# Reading a minibinder interface with an SRPBCC family protein

A tryptophan flanked by leucines on a β-strand marks one side of the site on this target, a bacterial SRPBCC family protein. The other side is a helical patch of tryptophans and arginines. Every structure and effect described here is predicted, and none comes from measurement.

Target sequence: MRIHRSTLLDCSLEQAWQAVLQPRLLFYVAWPVLRFRPVTPPQLPDTWQDGNYLVRLYLGGWLPLGTQWMVISQDATRFWLRDNGHGPLARGWDHHITLRPTGAGQTWYTDEVTIHAGLLTPLVTGFAAGFYWWRQRRWVRLVRRGFAF

Starting minibinder, 93 residues: HEEEEDKENQKKAKKLVKKIMEVLKDDPKMARAELYLTIFIIGLAKIVIAILKAAGLTKSKRYKDLKKKLKVMKKVLKIFKKEVEKLEEEFAQ

A model of the two together, with the target as the first chain:
């Protein structure tokens, strides 16, 4: 099942791109709905590099869910970031972030997510819809505070 | 021992609710959503505890850790519910 959600960020395209490339900010906007803890490597880079990353997930920040593989790729020419992940919630959690400028110096931020969780796909997709609503709402606020937290 | 643990759990719960409310103070809808998630997660934790108990794993680190966390999170729920209701009342005025 697929989720598509977009929001307007009150920052330039370049500011938005530099923000989504930072694992620490992506984890910040997810908290506390999901908390991520790096496993392999034990410390994530300051800026995403293409590759595979193993993290431990906690639901609500405290309930262990197990480990998640994050499979990161990016295309800076298209302002596109992908996490083609899998783990305890779904065997397929393919997440695309795309950014596009607007005519007002703002940025259109889009999350697209494809979920494969077998018989649980409708339930996991429902959770994911709420999660990306949460994440985008936190992004909007973070941007308005000038990325200060 | 039991009274000291309960007071420490209350202190931990208050600290966590304060941290959560710092994030959510401007958004009653997000605060309500997190409250419902907390209720749901407490339910899931009880199910996991029941499964571990049925599997005979009551001496395991996982079982013991989860029971300890659940005690704190039940106090979190109680405090957090009050804070969310207060926040919603403030935004309704």
């Amino acid at each position: 099942m697929r989720i598509h959600r977009s929001t307007l960020l009150d920052c330039s395209l370049e500011q938005a791109w530099q923000a989504v490339l930072q694992p620490r900010l992506l984890f910040y906007v997810a908290w506390p709905v999901l908390r991520f803890r790096p496993v392999t490597p034990p410390q994530l880079p300051d800026t995403w590099q293409d590759g595979n990353y193993l993290v431990r997930l906690y639901l609500g920040g405290w309930l262990p869910l197990g480990t998640q593989w994050m499979v990161i790729s990016q295309d800076a020419t298209r302002f596109w970031l992908r996490d083609n992940g899998h783990g305890p919630l779904a065997r397929g959690w393919d997440h695309h972030i795309t950014l596009r400028p607007t005519g007002a110096g703002q940025t259109w931020y889009t999350d697209e997510v494809t979920i494969h969780a077998g018989l649980l796909t409708p339930l996991v997709t429902g959770f994911a819809a709420g999660f990306y609503w949460w994440r985008q709402r936190r992004w909007v606020r973070l941007v308005r505070r000038g990325f200060a937290f | 021992h039991e009274e000291e643990e309960d007071k420490e759990n209350q202190k931990k719960a208050k600290k966590l609710v304060k941290k959560i409310m710092e994030v959510l103070k401007d958004d009653p809808k997000m605060a309500r959503a997190e409250l419902y998630l907390t209720i749901f997660i407490i339910g899931l934790a009880k199910i996991v505890i029941a499964i571990l108990k049925a599997a005979g794993l009551t001496k395991s680190k996982r079982y013991k850790d989860l029971k300890k966390k659940l005690k704190v999170m039940k106090k979190v729920l109680k405090i957090f519910k009050k804070e969310v209701e207060k926040l919603e009342e403030e935004f309704a005025q």

The strand tryptophan is target W62. Binder helix 2 runs from target W133 and W134 past V33 to W62, with helices 1 and 3 adding contacts. Each step makes replacements in the parent sequence, meaning the best binder so far, and only improvements are carried forward.

## 1. L37F+I41M

In binder helix 2, L37 rests on target V33, and I41 on target L59, W62 and L63. With L37F+I41M, predicted binding appears greatly diminished.

F37 adds target F127 and G130, while M41 trades W62 for G60. Binder L44 and A45 lose their strand contacts, suggesting that the longer side chains lift the helix, although neither replacement can be blamed alone.

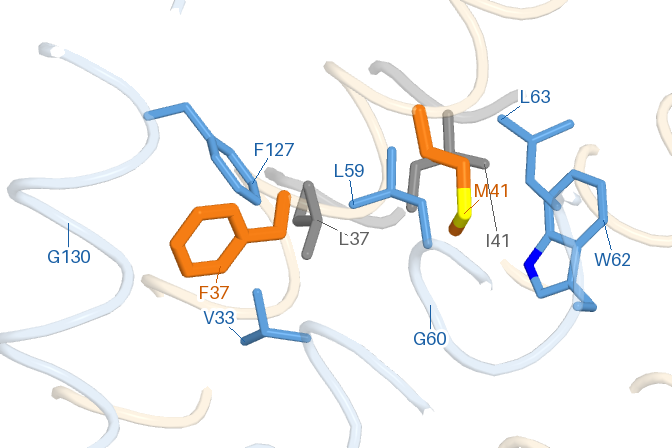
L37F+I41M near target V33, L59, W62, L63 and F127, with old side chains gray, new ones orange and target residues blue. These views use one predicted model apiece and draw its polar contacts as dashes; the discussion ignores those that don't recur across predictions.

## 2. K29W

Binder K29, early in helix 2, lies against target W133. In silico, K29W should leave affinity about the same, and it is not kept.

W29 only grazes W133, while binder I42 gains contact with target W62. Placing two aromatic rings near each other does not ensure that they stack.

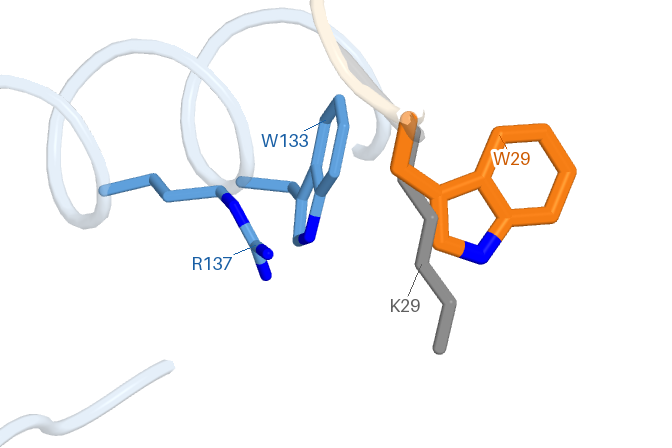
K29W beside target W133 and R137.

## 3. M30Q

Binder M30, in helix 2, nestles among target W133, W134, R137 and R138. Against the target, M30Q is predicted to make a far worse binder.

No reliable bound structure emerges. Glutamine is close to methionine in size, but its amide probably sheds water here without finding hydrogen-bond partners in return.

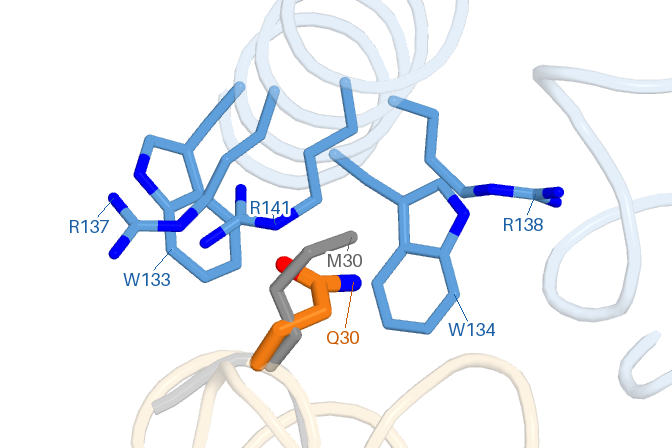
M30Q overlaid on the parent's pose, among target W133, W134, R137 and R138.

## 4. I42Y

Binder I42, in helix 2, only brushes target W62. Versus the parent sequence, I42Y is expected to bind far worse.

The variant cannot be placed with confidence, so contacts offer no explanation. A bulky tyrosine ring may simply lack room at this edge.

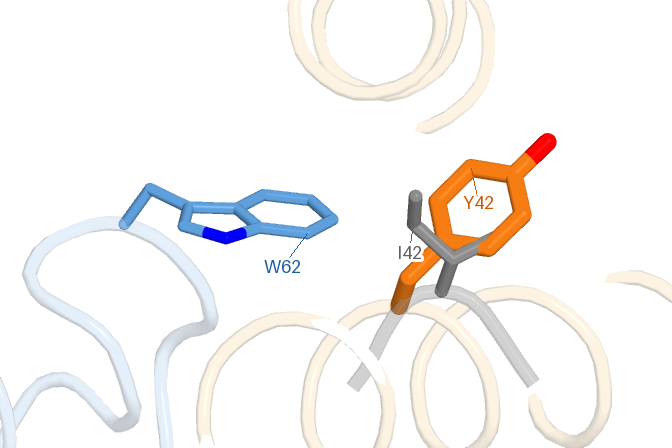
I42Y overlaid on the parent's pose, near target W62.

## 5. M30R

M30R puts a positive charge where the binder's methionine meets target W133, W134, R137 and R138. The variant is predicted to associate much less readily than the parent sequence.

Its position on the target is uncertain. Like glutamine, arginine brings a polar tip to a site that seems to prefer a nonpolar one, and the target arginines may also repel it.

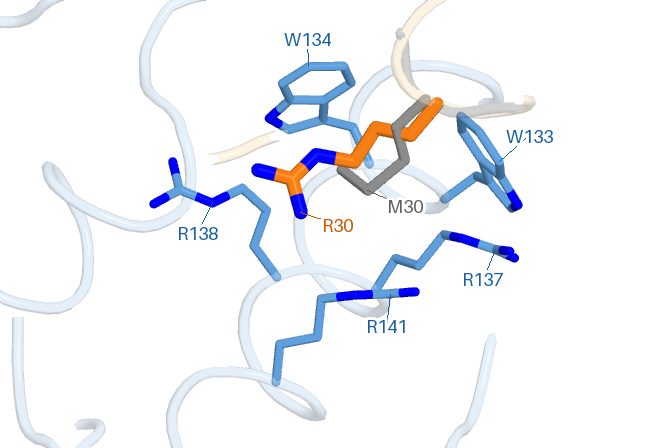
M30R overlaid on the parent's pose, among target W133, W134, R137 and R138.

## 6. K69I

Binder K69, in helix 3, lies along target W62. Carrying K69I, the binder is expected to attach far less firmly.

There is no dependable pose to inspect. Lysine can drape its long chain across an indole ring, which a shorter, branched isoleucine may be unable to do despite being more hydrophobic.

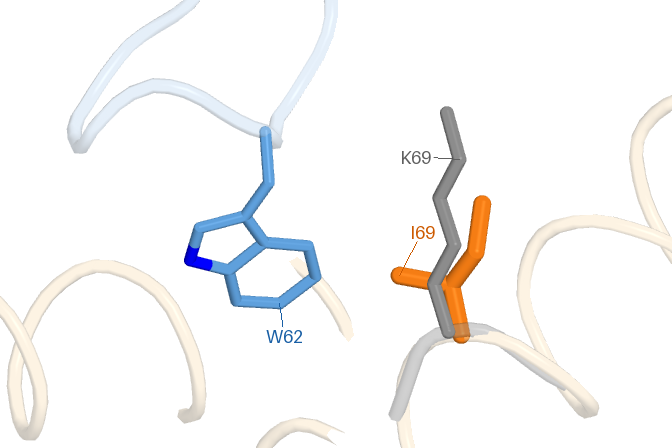
K69I overlaid on the parent's pose, beside target W62.

## 7. M30Q+A45F

This pair alters binder helix 2 at M30, in the target's helical patch, and at A45, against target W62. In the presence of M30Q+A45F, computed binding appears sharply diminished.

The bound arrangement is unresolved. M30Q alone causes a large loss in step 3, so this result says little about A45F.

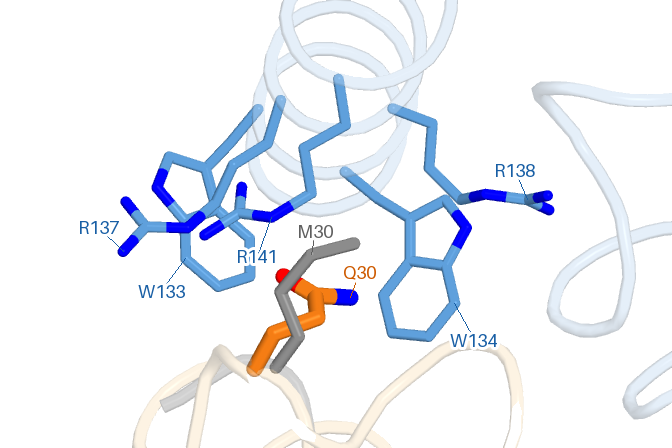
M30Q from this pair, overlaid on the parent's pose near target W133, W134, R137 and R138.

## 8. L44D+M73L

Binder L44, in helix 2, touches target L63, and binder M73, in helix 3, touches target W62. In silico, L44D+M73L should lower affinity severely.

No trustworthy pose results. Pressing a charged aspartate against a leucine is a plausible cause, but neither replacement is tested separately.

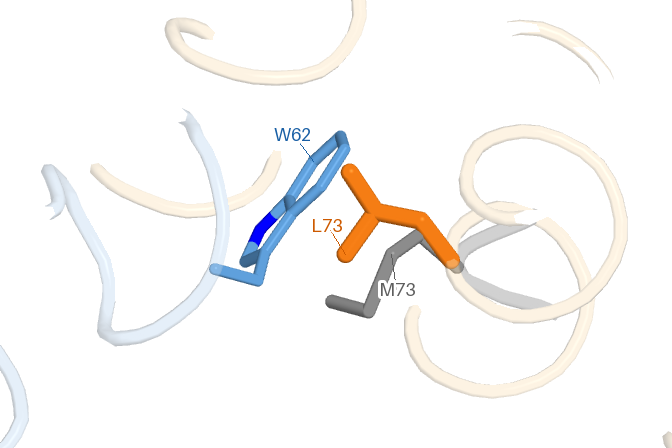
M73L overlaid on the parent's pose, beside target W62.

## 9. K19D+A33L

Binder K19, in helix 1, leans on target W31, while binder A33, in helix 2, sits against target W133. K19D+A33L makes for a much worse predicted binder.

Placement is again uncertain. Aspartate lacks lysine's long hydrocarbon stem, and leucine may crowd W133, so either could be responsible.

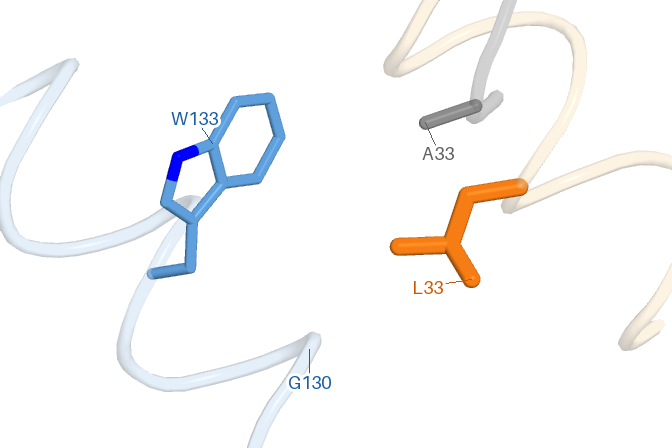
A33L near target G130 and W133.

## 10. I41L

The parent sequence is still the starting design, whose I41 contacts target L59, W62 and L63. Versus that parent, I41L is predicted to bind better, and it is carried forward.

L41 keeps L59 and W62 but gives up L63, so the contacts alone do not explain the gain. Leucine has the same volume with different branching and may sit more comfortably in this setting.

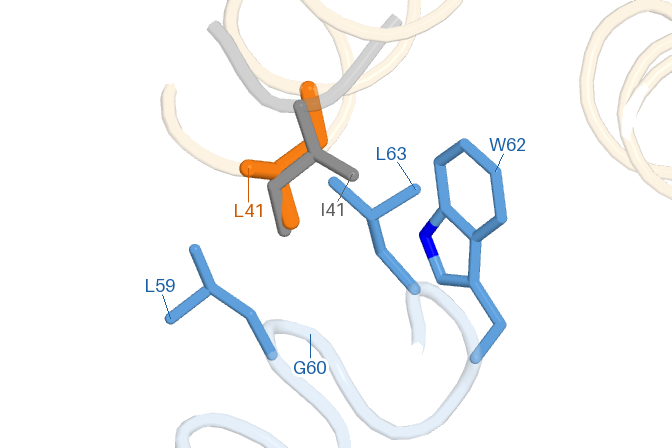
I41L among target L59, G60, W62 and L63.

## 11. L24V+M73H

Binder L24, at the end of helix 1, meets target W134, and binder M73 meets target W62. The L24V+M73H variant is computed to associate more readily, and both replacements join I41L in the parent sequence.

V24 and H73 keep those partners. Binder L16, V23 and K29 gain contact with target W31, W134 and W133, respectively, while binder D27 loses its packing against target R137 but keeps their salt bridge. The smaller valine may let helix 1 settle closer, and histidine's ring may suit W62, but the credit cannot be divided.

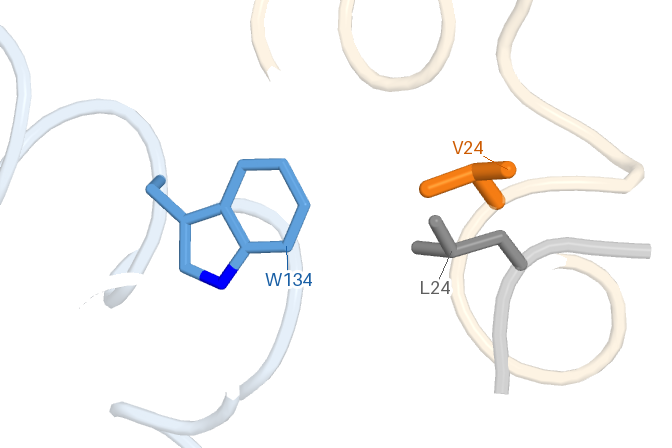
L24V beside target W134.

## 12. A45M

Binder A45 presents only a methyl group to target W62. Carrying A45M, the binder is predicted to attach much less firmly.

M45 still touches W62, and binder H73 gains a hydrogen bond to it. However, binder L16 loses target W31, and binder L44 loses target L63. The extra bulk probably wedges the surfaces apart, at a cost the hydrogen bond does not repay.

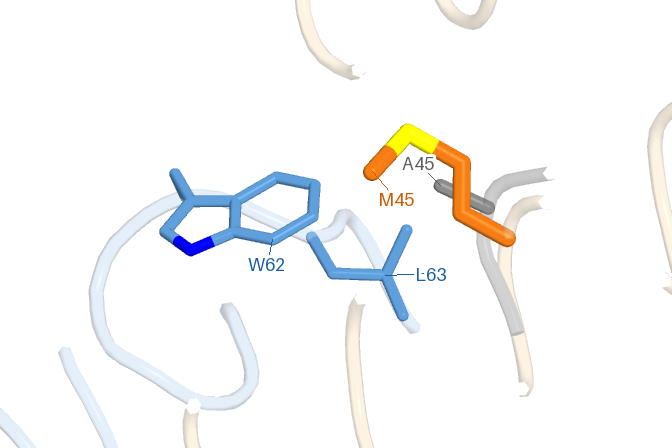
A45M near target W62 and L63.

## 13. M30V+L66M

Binder M30 spans target W133, W134, R137 and R138, while binder L66, in helix 3, skims target W62 and L63. With M30V+L66M, modelled binding appears diminished.

M66 reaches target L63 and P64, but V30 retains only W134, and binder K29 and A33 lose W133. Target R137 shifts its salt bridge from binder D27 to D26 and gains a backbone hydrogen bond with binder V23. Valine is nonpolar but seems too short for this site, although L66M may contribute to the loss.

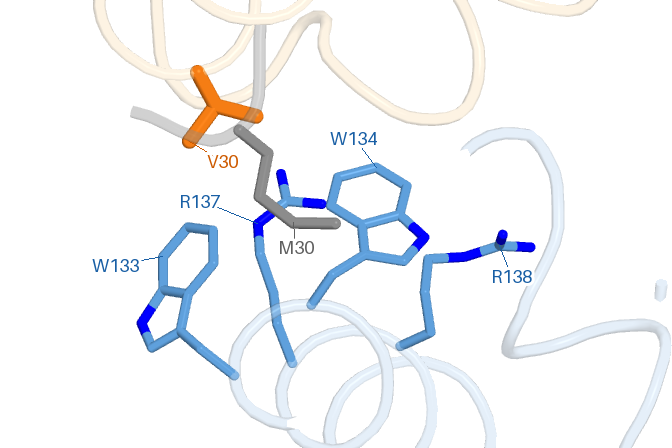
M30V among target W133, W134, R137 and R138.

## 14. L41A+I42P

Binder L41 presses on target L59 and W62, and its neighbour I42 lightly touches W62. In silico, L41A+I42P should lower affinity greatly.

A41 keeps only L59, P42 has no stable target contact, and the binder shifts, with its L16 moving from target W31 to W62. Binder K29 and L44 lose target W133 and L63. Alanine removes nonpolar surface and proline tends to disrupt helices, so both may do harm.

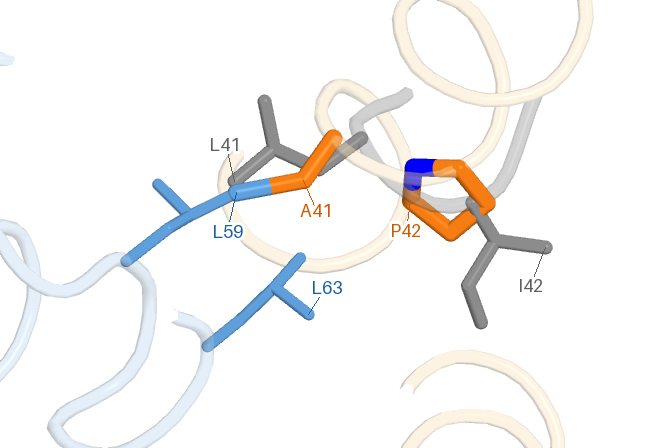
L41A+I42P near target L59 and L63, with the parent binder overlaid on the new pose.

## 15. L70A

Binder L70, in helix 3, makes no consistent contact with the target. L70A makes for an essentially unchanged binder in the prediction, and the parent sequence stays.

A70 only just reaches target W62. This position probably contributes little to the interface with either side chain.

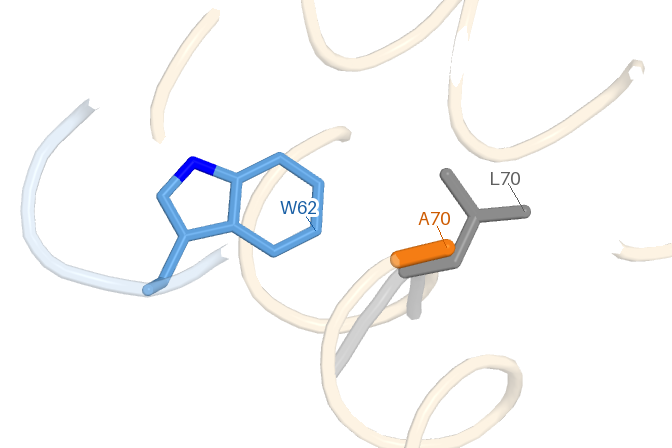
L70A near target W62.

## 16. D26W+D27W

In the binder loop between helices 1 and 2, D26 grazes target R141 and D27 forms a salt bridge with target R137. Versus the parent sequence, D26W+D27W is expected to bind far worse.

No convincing pose is found. Removing both negative charges beside an arginine-rich surface probably costs attraction, and two large rings may also distort the short loop.

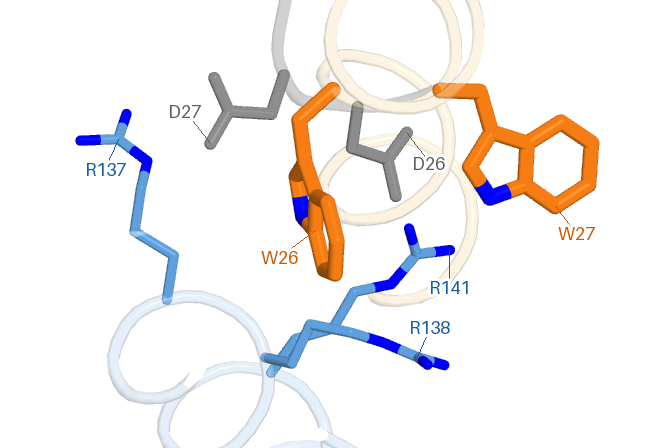
D26W+D27W overlaid on the parent's pose, near target R137, R138 and R141.

## 17. L41V

L41V shortens the binder side chain that rests on target L59 and W62. The variant is predicted to associate more readily than the parent sequence, and it is kept.

V41 contacts target L63 as well as L59 and W62, and binder H73 gains a hydrogen bond to W62. A compact side chain may allow a closer fit while still covering the patch. Since the original isoleucine touches the same residues, shape probably matters more than which partners are reached.

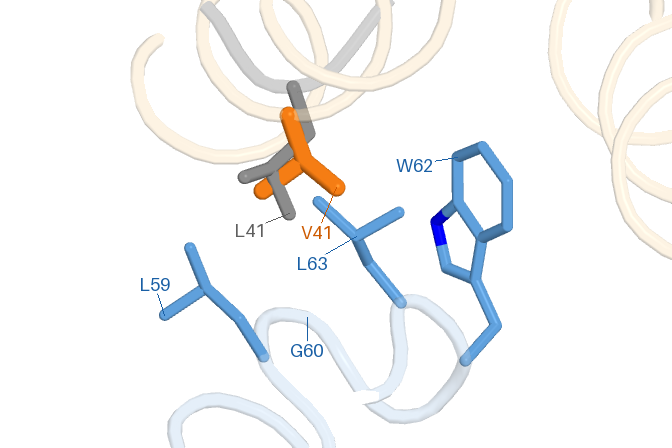
L41V among target L59, G60, W62 and L63.

## What this target wants from a binder

The best design is the starting sequence with L24V+I41V+M73H. It is predicted to bind far better than the start, with a confidently modelled interface.

Final sequence: HEEEEDKENQKKAKKLVKKIMEVVKDDPKMARAELYLTIFVIGLAKIVIAILKAAGLTKSKRYKDLKKKLKVHKKVLKIFKKEVEKLEEEFAQ

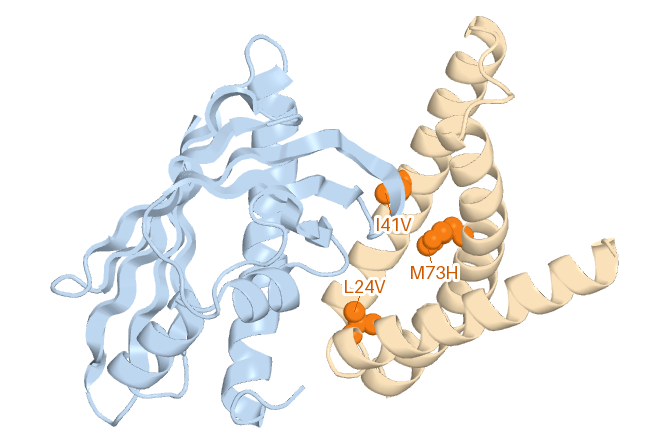
The final complex, with the target pale blue, the binder pale orange and the side chains of L24V+I41V+M73H as orange spheres.

At the target's helical patch, the predictions favor a long, flexible, nonpolar side chain at binder position 30, where methionine spans target W133, W134, R137 and R138. Binder V23, V24, A33 and E34 help cover those tryptophans, and an acidic residue at position 27 pairs with target R137. At the target's loop, binder L16, I20 and V23 cover target W31, and binder L37 meets target V33.

At the strand patch, they favor a compact aliphatic residue at binder position 41, with valine the best of those tried, alongside a nonpolar L44 and a small A45. Binder helix 3 completes the cover of target W62 with the long chain of K69 and the hydrogen-bonding ring of H73.

The predictions argue against polar or charged residues at binder position 30, added bulk at 42 or 45, and isoleucine at 69. With less certainty, because the replacements come in pairs, they also argue against shortening M30, placing a charge at 44, putting proline in helix 2 and replacing the loop's aspartates with large rings. Although this site is rich in tryptophan, its predicted preference is for close fit over larger hydrophobic side chains.